A two-helix minibinder against an Imm61 family immunity protein

The target is an Imm61 family immunity protein from Sinomonas albida, or possibly one domain of it, and the binder has 64 residues.

Target sequence: MGPDVFEPDVAAWVGRDGLSVDRDASSGRVVVQDSGGEIRFFLNSLPGGSITVTKSERSGTEQWECDLASTDALNHYFVELCGNSVRLREGLPGRLTFSIRMADIAPHASLRVVPGFENEELRREELTLNGSVVGVFKAWGSDSHWGVKASQYCSVSVKVLMDAYLSGDGAPFGLR

Starting binder: MKLSKKEKKERKKILRKFQKDMYPVVEMVAKELRSEGLLPFSAEETMDFFDAAVDSLADGIDKL

Structure prediction before any mutation:
């Protein structure tokens, strides 16, 4: 797996947030990181084309962030991750945010708790959208589901998502 | 207590102003706790928690 997992527009987007897409010399993995290397997102290839995203901060232990079933899911994830910073740098008002509450899950989306990760303080939930697995996301407590957030931003193309972050009103989503 | 549609809208407007005003404070606290190893979630994930809490309060207003 190489840096070309990012669409050129998404790689540029990540750069507008002040992050770079590099290769980690010690592991050979693609890494998305700030200029000082204090925040690093590692892309871990899995059999079948899935990607596990892990994060380290200030040389701390890598922590699992999500699993993504495809490069399309990966590109959506990083557009959202960087999106409000890009919006701010463009001088646009408000934040485009996505609810994590189950009631706000996108149409034709569902979440399934991954076996072995049923702990209410740290659950992992697999998102299916329109019959296809998108990835596995964090869930915490009674009603905090990052898979619900992903169901919303993955419901449109990457281009539509980027355009939403750059629009005055956040359409087709809303601003906070 | 029973509120009119107008009264519910006005209270939610106050709540959304509070939400926006608190973002810098929530972010600052989240970053500090994170830097001390006291918070396993990023500042952005903490902001998502805060948004969800405010949305729950807004739902409560709608039920008045």
């Amino acid at each position: 797996m190489g840096p070309d997992v990012f669409e050129p527009d998404v790689a540029a987007w990540v750069g507008r947030d002040g992050l770079s897409v590099d290769r980690d010399a010690s592991s050979g993995r693609v890494v998305v990181q700030d200029s000082g290397g204090e925040i690093r997102f590692f892309l871990n290839s899995l059999p079948g084309g899935s990607i596990t995203v892990t994060k380290s901060e200030r040389s701390g232990t890598e922590q699992w962030e999500c699993d993504l079933a495809s490069t399309d899911a990966l590109n959506h994830y990083f557009v959202e991750l960087c999106g409000n910073s890009v919006r701010l740098r463009e001088g646009l008002p408000g934040r485009l945010t996505f609810s994590i509450r189950m009631a706000d899950i996108a149409p034709h989306a569902s979440l399934r708790v991954v076996p072995g990760f049923e702990n209410e303080e740290l659950r992992r939930e697999e998102l299916t959208l329109n019959g296809s697995v998108v990835g596995v996301f964090k869930a915490w407590g009674s009603d905090s589901h990052w898979g619900v957030k992903a169901s919303q931003y993955c419901s449109v193309s990457v281009k539509v998502l980027m355009d939403a972050y750059l629009s005055g009103d956040g359409a087709p989503f809303g601003l906070r | 207590m029973k509120l009119s549609k107008k009264e519910k809208k006005e209270r939610k407007k106050i709540l959304r102003k509070f939400q926006k005003d608190m973002y810098p404070v929530v972010e600052m606290v989240a970053k500090e706790l994170r830097s001390e190893g006291l918070l396993p979630f990023s500042a952005e994930e903490t902001m998502d928690f805060f948004d969800a809490a405010v949305d729950s309060l807004a739902d409560g207003i709608d039920k008045l």

The binder meets the target mostly through its second helix. There, Glu45, Asp48 and Phe49 gather around the target's Trp146, while Asp51, Asp55 and Asp59 pair with the target's Arg95, Arg176 and Arg101. The first helix adds contacts from Tyr23 and Arg34, and the connecting loop contributes Phe41.

All structures and binding effects here are computed predictions, not measurements, and may be mistaken. Each variant carries substitutions in the template, the best binder so far, and is compared with it.

We begin with Asp48→Ser. The aspartate lies against the target's Ile100, hydrogen-bonds to its Trp146 and forms a salt bridge with its Lys149. The substitution is predicted to be damaging, and the model finds no reliable placement for the binder. Serine is shorter and uncharged, so it probably cannot serve all these partners.

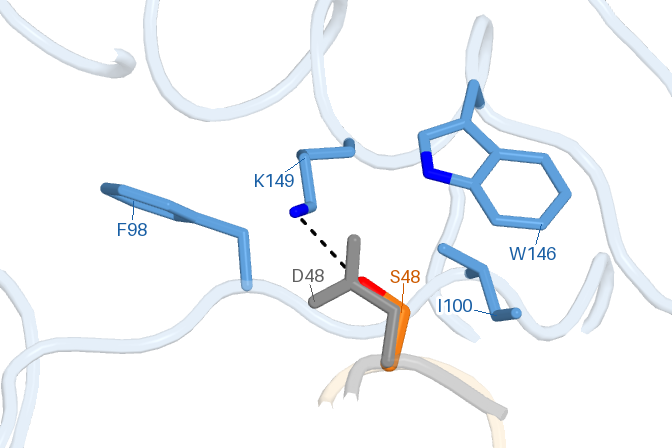
Asp48→Ser, with the old side chain in gray, the new one in orange, and the target's Phe98, Ile100, Trp146 and Lys149 in blue. Each close-up shows one of several predicted models, with close polar atoms joined by dashes; the description keeps to bonds found in a majority of the models.

Glu45→Lys reverses a charge on the second helix. The glutamate rests on the target's Trp146 and pairs with its Lys138, but also lies near its like-charged Glu65. The substitution is predicted to be tolerated, with no gain, and the template stays. Lysine keeps the packing and pairs with Glu65 instead, so one salt bridge seems to replace another.

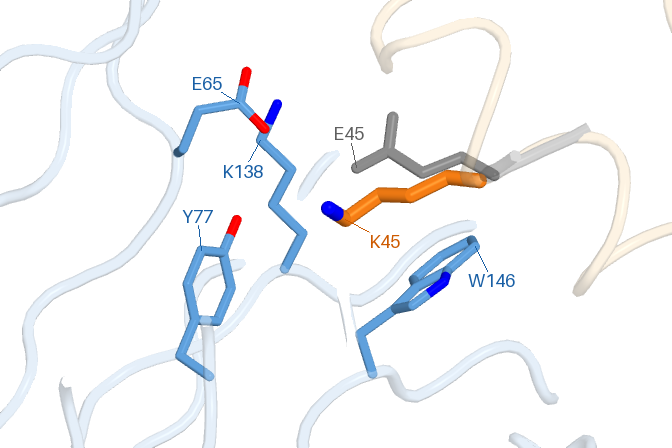
Glu45→Lys beside the target's Glu65, Lys138 and Trp146.

Tyr23→Ile/Phe41→Met/Met47→Gln/Asp55→Leu alters both helices and the loop. Tyr23 hydrogen-bonds to the target's Arg95, which Met47 only grazes; Phe41 rests on the target's Trp140, and Asp55 pairs with its Arg176. This variant is far less likely to bind, by the model, and has no dependable docked structure. Removing an acid from among arginines may hurt, but the four effects cannot be separated.

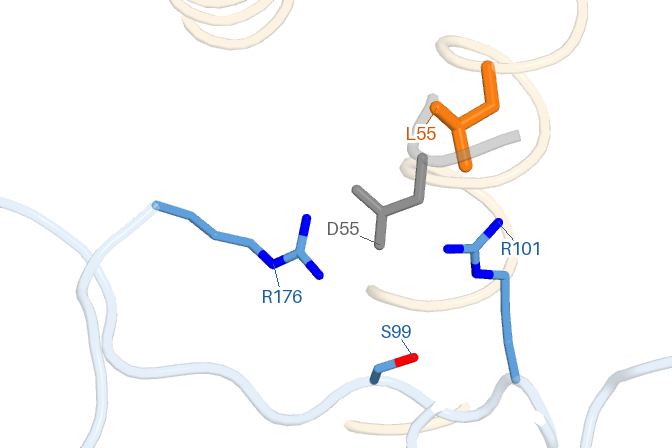
Asp55→Leu, with the variant laid onto the earlier design's pose, near the target's Ser99, Arg101 and Arg176.

Phe49→Met replaces a ring on the second helix that touches the target's Trp140, Ser144 and Trp146. It is predicted to stabilize the complex greatly, and the variant becomes the template. Methionine contacts both tryptophans but not the serine. A flexible hydrophobic chain probably fits between the large indole rings more comfortably than a rigid phenyl group does.

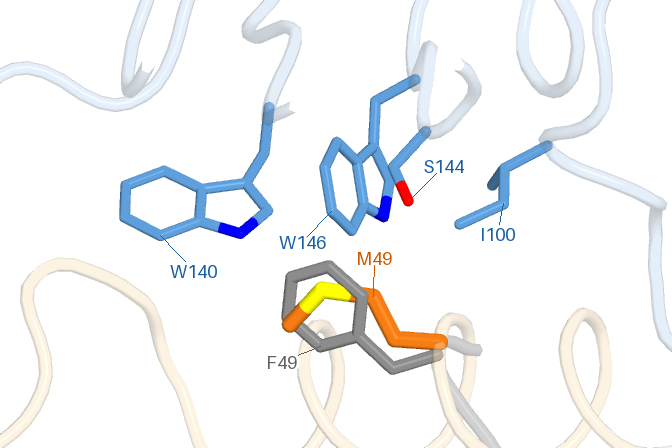
Phe49→Met among the target's Ile100, Trp140, Ser144 and Trp146.

Next comes Arg34→Tyr/Glu45→Asp/Ala52→Leu/Asp59→Asn. Arg34, Glu45 and Asp59 form salt bridges with the target's Glu57, Lys138 and Arg101 respectively, and Ala52 sits against its Ile100 and Arg101. The modelled interaction gets weaker. Tyr34 makes new hydrogen bonds, Asp45 keeps its bridge and Leu52 reaches the target's Asp143, but Asn59 scarcely meets Arg101. The added contacts may not repay the lost ion pairs at 34 and 59.

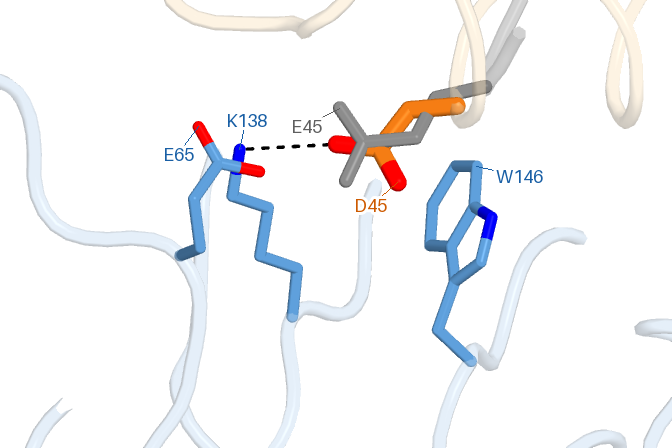
Glu45→Asp near the target's Glu65, Lys138 and Trp146.

Arg34→Leu/Phe41→Tyr changes the binder's partners for the target's Glu57 and Trp140. The pair is predicted to be very damaging. Tyr41 still lies on the tryptophan, but Leu34 finds no lasting contact, and the binder's Asp51 loses its bridge to the target's Arg95. Leaving Glu57 without a polar partner is a plausible cause, although the tyrosine's added hydroxyl could also contribute.

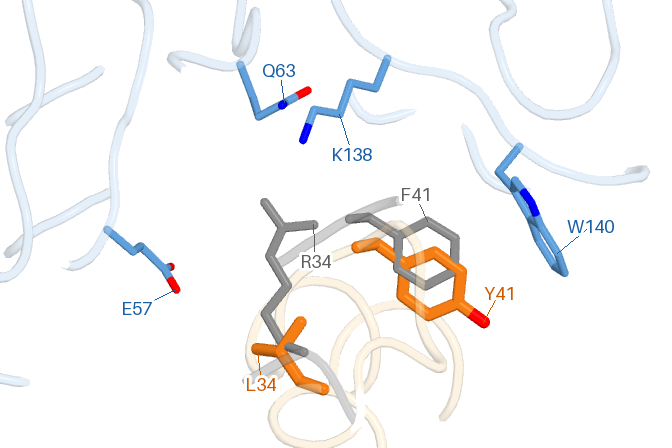
Arg34→Leu/Phe41→Tyr with the target's Glu57, Gln63, Lys138 and Trp140.

In Gln19→Glu/Met49→Phe, the glutamine lies at the fringe of the target's Arg95 and Arg176, and the methionine touches its Trp140 and Trp146. The variant is less likely to bind, by the model. Glu19 pairs with both arginines, while Phe49 regains its original contacts. Given the earlier single substitution at 49, the returning ring probably costs more than the new salt bridges supply.

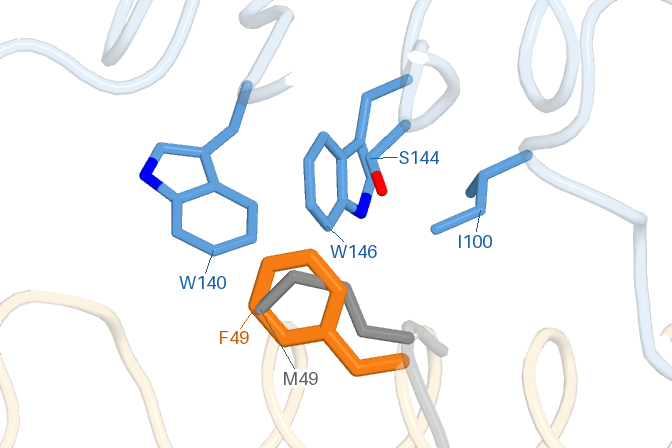
Met49→Phe beside the target's Trp140, Ser144 and Trp146.

Asp48→Ile puts a branched hydrocarbon where the aspartate engages the target's Ile100, Trp146 and Lys149. This is predicted to destabilize the complex severely. Isoleucine preserves the packing on Ile100 and Trp146, but the hydrogen bond and salt bridge disappear, as does the binder's Asp51 bridge to the target's Arg95. Together with the serine result, this suggests that the carboxylate itself matters.

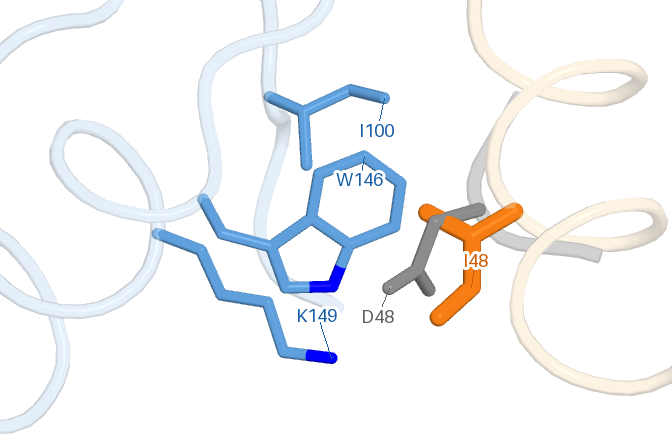
Asp48→Ile against the target's Ile100, Trp146 and Lys149.

Arg34→His/Ser56→Asp changes one residue on each helix. Arg34 pairs with the target's Glu57, and Ser56 just brushes its Arg101. The combination is predicted to be advantageous and is adopted as the template. His34 retains Glu57 through a hydrogen bond, and Asp56 adds a salt bridge to Arg101. Gaining one polar partner while keeping the other is a likely explanation, though neither substitution is tested alone.

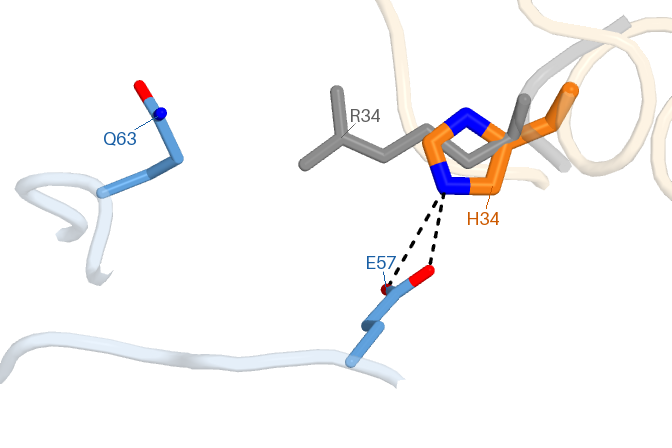
Arg34→His near the target's Glu57 and Gln63.

Pro40→Lys replaces a loop residue that has no persistent contact with the target. The modelled interaction is about unchanged, so the proline stays. Lysine reaches the target's Trp140 and pairs with its Glu121, but such contacts may be worth little when made by a mobile side chain at the edge of the interface.

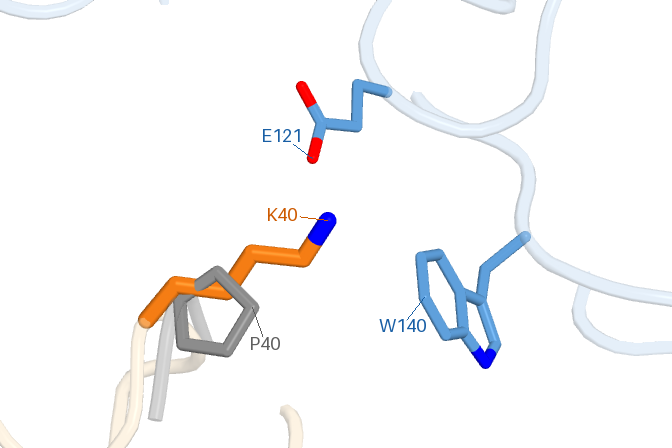
Pro40→Lys with the target's Glu121 and Trp140.

Glu36→Gln/Pro40→Lys adds a substitution on the first helix; neither original residue regularly touches the target. The pair is predicted to be tolerated, without benefit, and is not kept. Gln36 remains out of contact. Lys40 again lies on the target's Trp140, this time without the bridge to its Glu121, which suggests that this ion pair is incidental.

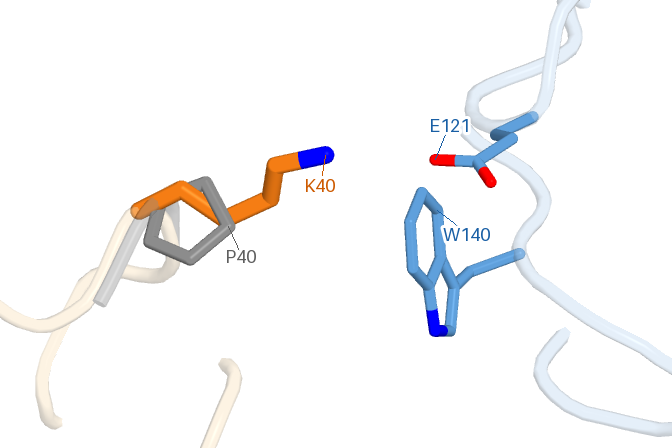
Pro40→Lys in the double variant, with the target's Glu121 and Trp140.

Glu44→Phe/Asp51→Glu/Asp56→Ser/Asp59→Leu alters four acids on the second helix. Glu44 has no fixed partner, Asp51 pairs with the target's Arg95, and Asp56 and Asp59 both pair with its Arg101. The modelled interaction gets much weaker. Phe44 finds the target's Leu81 and Glu51 keeps its bridge, but both bridges to Arg101 vanish, along with packing on it by the binder's Ala52 and Asp55. Losing hold of this arginine is the likeliest cause.

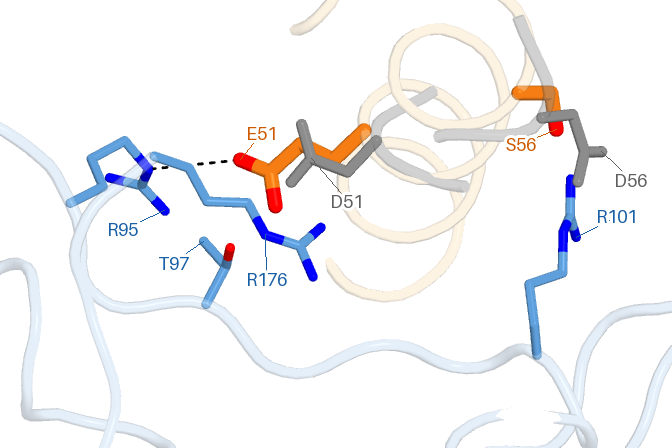
Asp51→Glu/Asp56→Ser near the target's Arg95, Thr97, Arg101 and Arg176.

Now consider Arg16→Asp/Ser35→Thr/Glu45→Leu/Asp55→Glu. Arg16 sits near the target's like-charged Arg176, with which Asp55 pairs; Ser35 makes no regular contact, and Glu45 engages the target's Lys138 and Trp146. The set is predicted to be highly damaging. Asp16 and Thr35 have no lasting partners, Leu45 packs but cannot form a salt bridge, and Glu55 keeps Arg176. The binder's residues 52, 55 and 59 all lose contacts with the target's Arg101, hinting at a shifted helix, but no single substitution can be blamed.

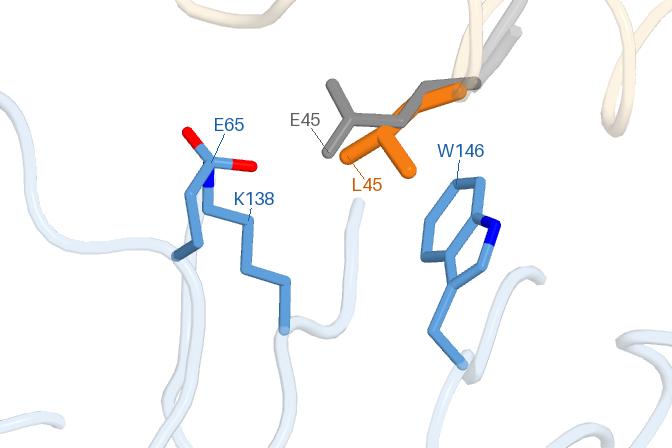
Glu45→Leu beside the target's Glu65, Lys138 and Trp146.

Ala52→Glu lengthens a small side chain lying against the target's Ile100 and Arg101. It is predicted to destabilize the complex. The glutamate pairs with Arg101 and hydrogen-bonds to the target's Ser99 and the backbone of Ile100, while the binder's Asp55 stops packing on Arg101. These contacts do not readily explain the loss. Crowding is possible, since leucine here also belongs to an unfavorable variant.

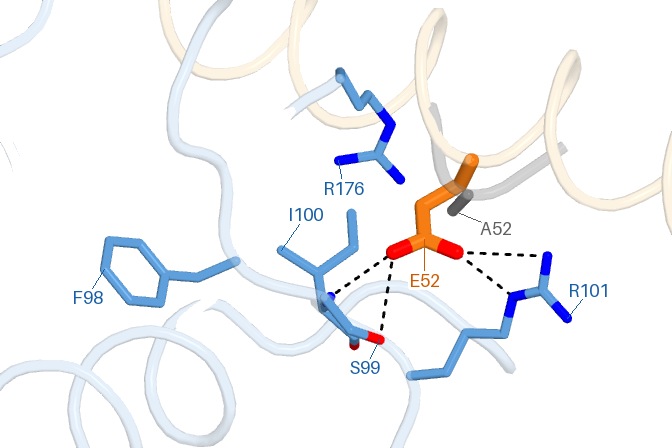
Ala52→Glu near the target's Ser99, Ile100 and Arg101.

Glu44→Asp shortens an acid with no consistent partner on the target. By the model, the variant is about as likely to bind as the template, which is retained. The aspartate also lacks a partner, so there is apparently little to gain or lose.

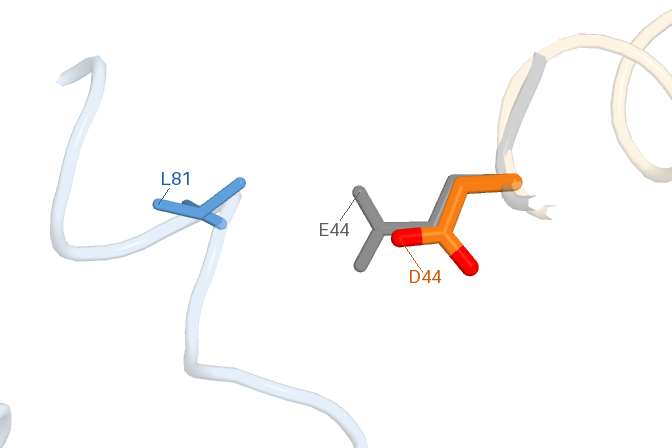
Glu44→Asp with the target's Leu81.

In Val29→Ile/His34→Lys/Met49→Phe/Asp62→Asn, Val29 and Asp62 have no lasting target contacts, His34 hydrogen-bonds to the target's Glu57, and Met49 lies on its Trp146. The variant is much less likely to bind, by the model. Ile29 and Asn62 stay clear, Lys34 only skims Glu57, and Phe49 again touches the target's Trp140, Ser144 and Trp146. Some contacts with the target's Arg95 and Arg101 are also lost. The ring is again a suspect, perhaps compounded by the missing hydrogen bond.

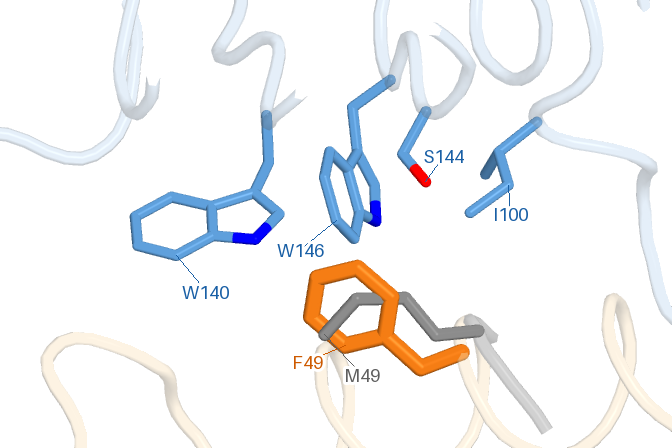
Met49→Phe with the target's Ile100, Trp140, Ser144 and Trp146.

Gln19→Ala/Tyr23→Thr/Pro40→Lys/Met47→Leu works around the rim of the interface. Tyr23 leans on the target's Arg95, Gln19 grazes that arginine and Arg176, and Pro40 and Met47 have no regular partners. The modelled interaction gets stronger, and this becomes the template. Ala19 is out of contact, Thr23 still meets Arg95, Leu47 brushes it, and Lys40 rests on the target's Trp140. The binder's Glu44 also gains a bridge to the target's Lys149, though it nears its Glu80. Since Lys40 alone is neutral, the smaller residues near Arg95 may let the binder settle better, but their effect is not isolated.

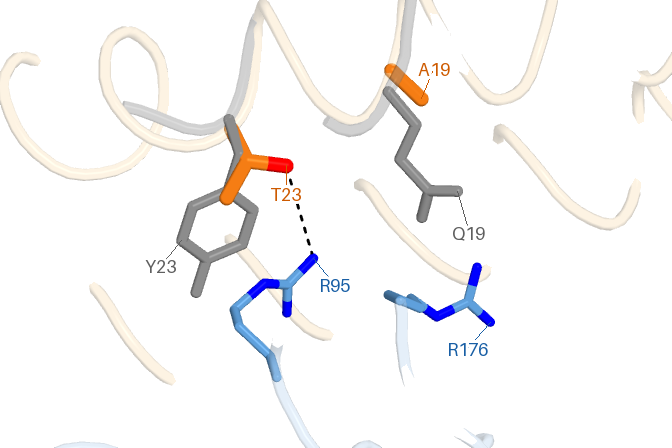
Gln19→Ala/Tyr23→Thr near the target's Arg95 and Arg176.

Glu45→Gly removes the side chain that pairs with the target's Lys138 and covers its Trp146. The substitution is predicted to be severely damaging. Glycine hardly reaches the tryptophan, and the binder's Ala52 and Asp59 lose contact with the target's Arg101. As lysine is tolerated here, length and a charged tip probably matter more than the sign of the charge. Glycine may also loosen the helix.

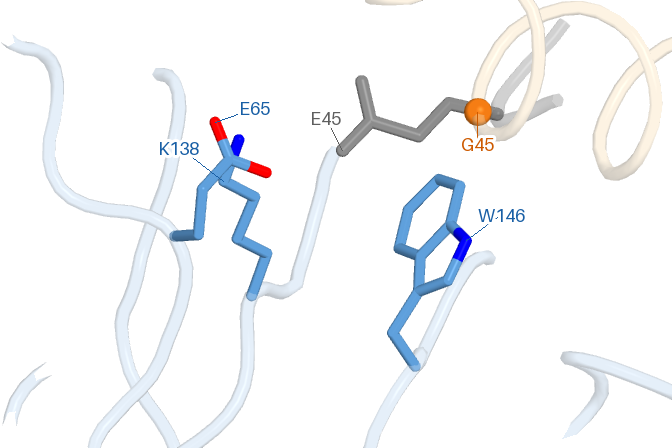
Glu45→Gly beside the target's Glu65, Lys138 and Trp146.

Lys40→Gln removes the charge from the loop residue resting on the target's Trp140. It is predicted to be tolerated, with no real change, and the lysine stays. Glutamine makes only a glancing contact with the ring, again suggesting that this position contributes little.

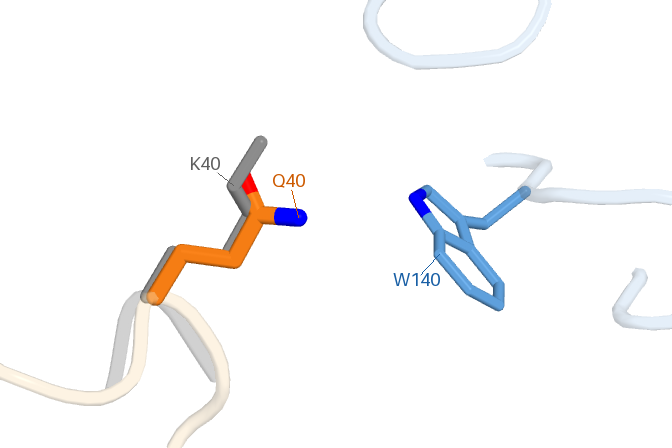
Lys40→Gln next to the target's Trp140.

The best design overall carries Gln19→Ala/Tyr23→Thr/Arg34→His/Pro40→Lys/Met47→Leu/Phe49→Met/Ser56→Asp. It is far more likely to bind than the starting design, by the model, and its interface is predicted with confidence.

Final binder: MKLSKKEKKERKKILRKFAKDMTPVVEMVAKELHSEGLLKFSAEETLDMFDAAVDDLADGIDKL

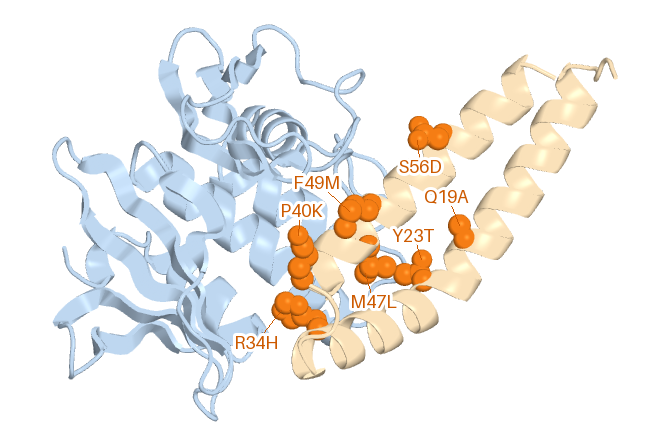
The whole final complex, with the target in pale blue, the binder in pale orange and side chains that differ from the start as orange spheres.

For this target, the predictions favor a helix that surrounds the target's Trp146 with three kinds of side chain. Binder position 48 wants an aspartate that hydrogen-bonds to this tryptophan and pairs with the target's Lys149. Position 49 does better with flexible methionine than with phenylalanine, and position 45 suits a long, charged residue such as glutamate or lysine.

Further along, the predictions favor acids at binder positions 51, 55, 56 and 59 facing the target's Arg95, Arg101 and Arg176, and a hydrogen-bonding residue at 34 for its Glu57, although this evidence comes from combined substitutions. Alanine suits position 52, while 40 and 44 accept some variation. They argue against removing the carboxylate at 48, placing glycine at 45, enlarging 52 or stripping the acids around the target's Arg101, and they show that extra contacts alone need not improve predicted binding.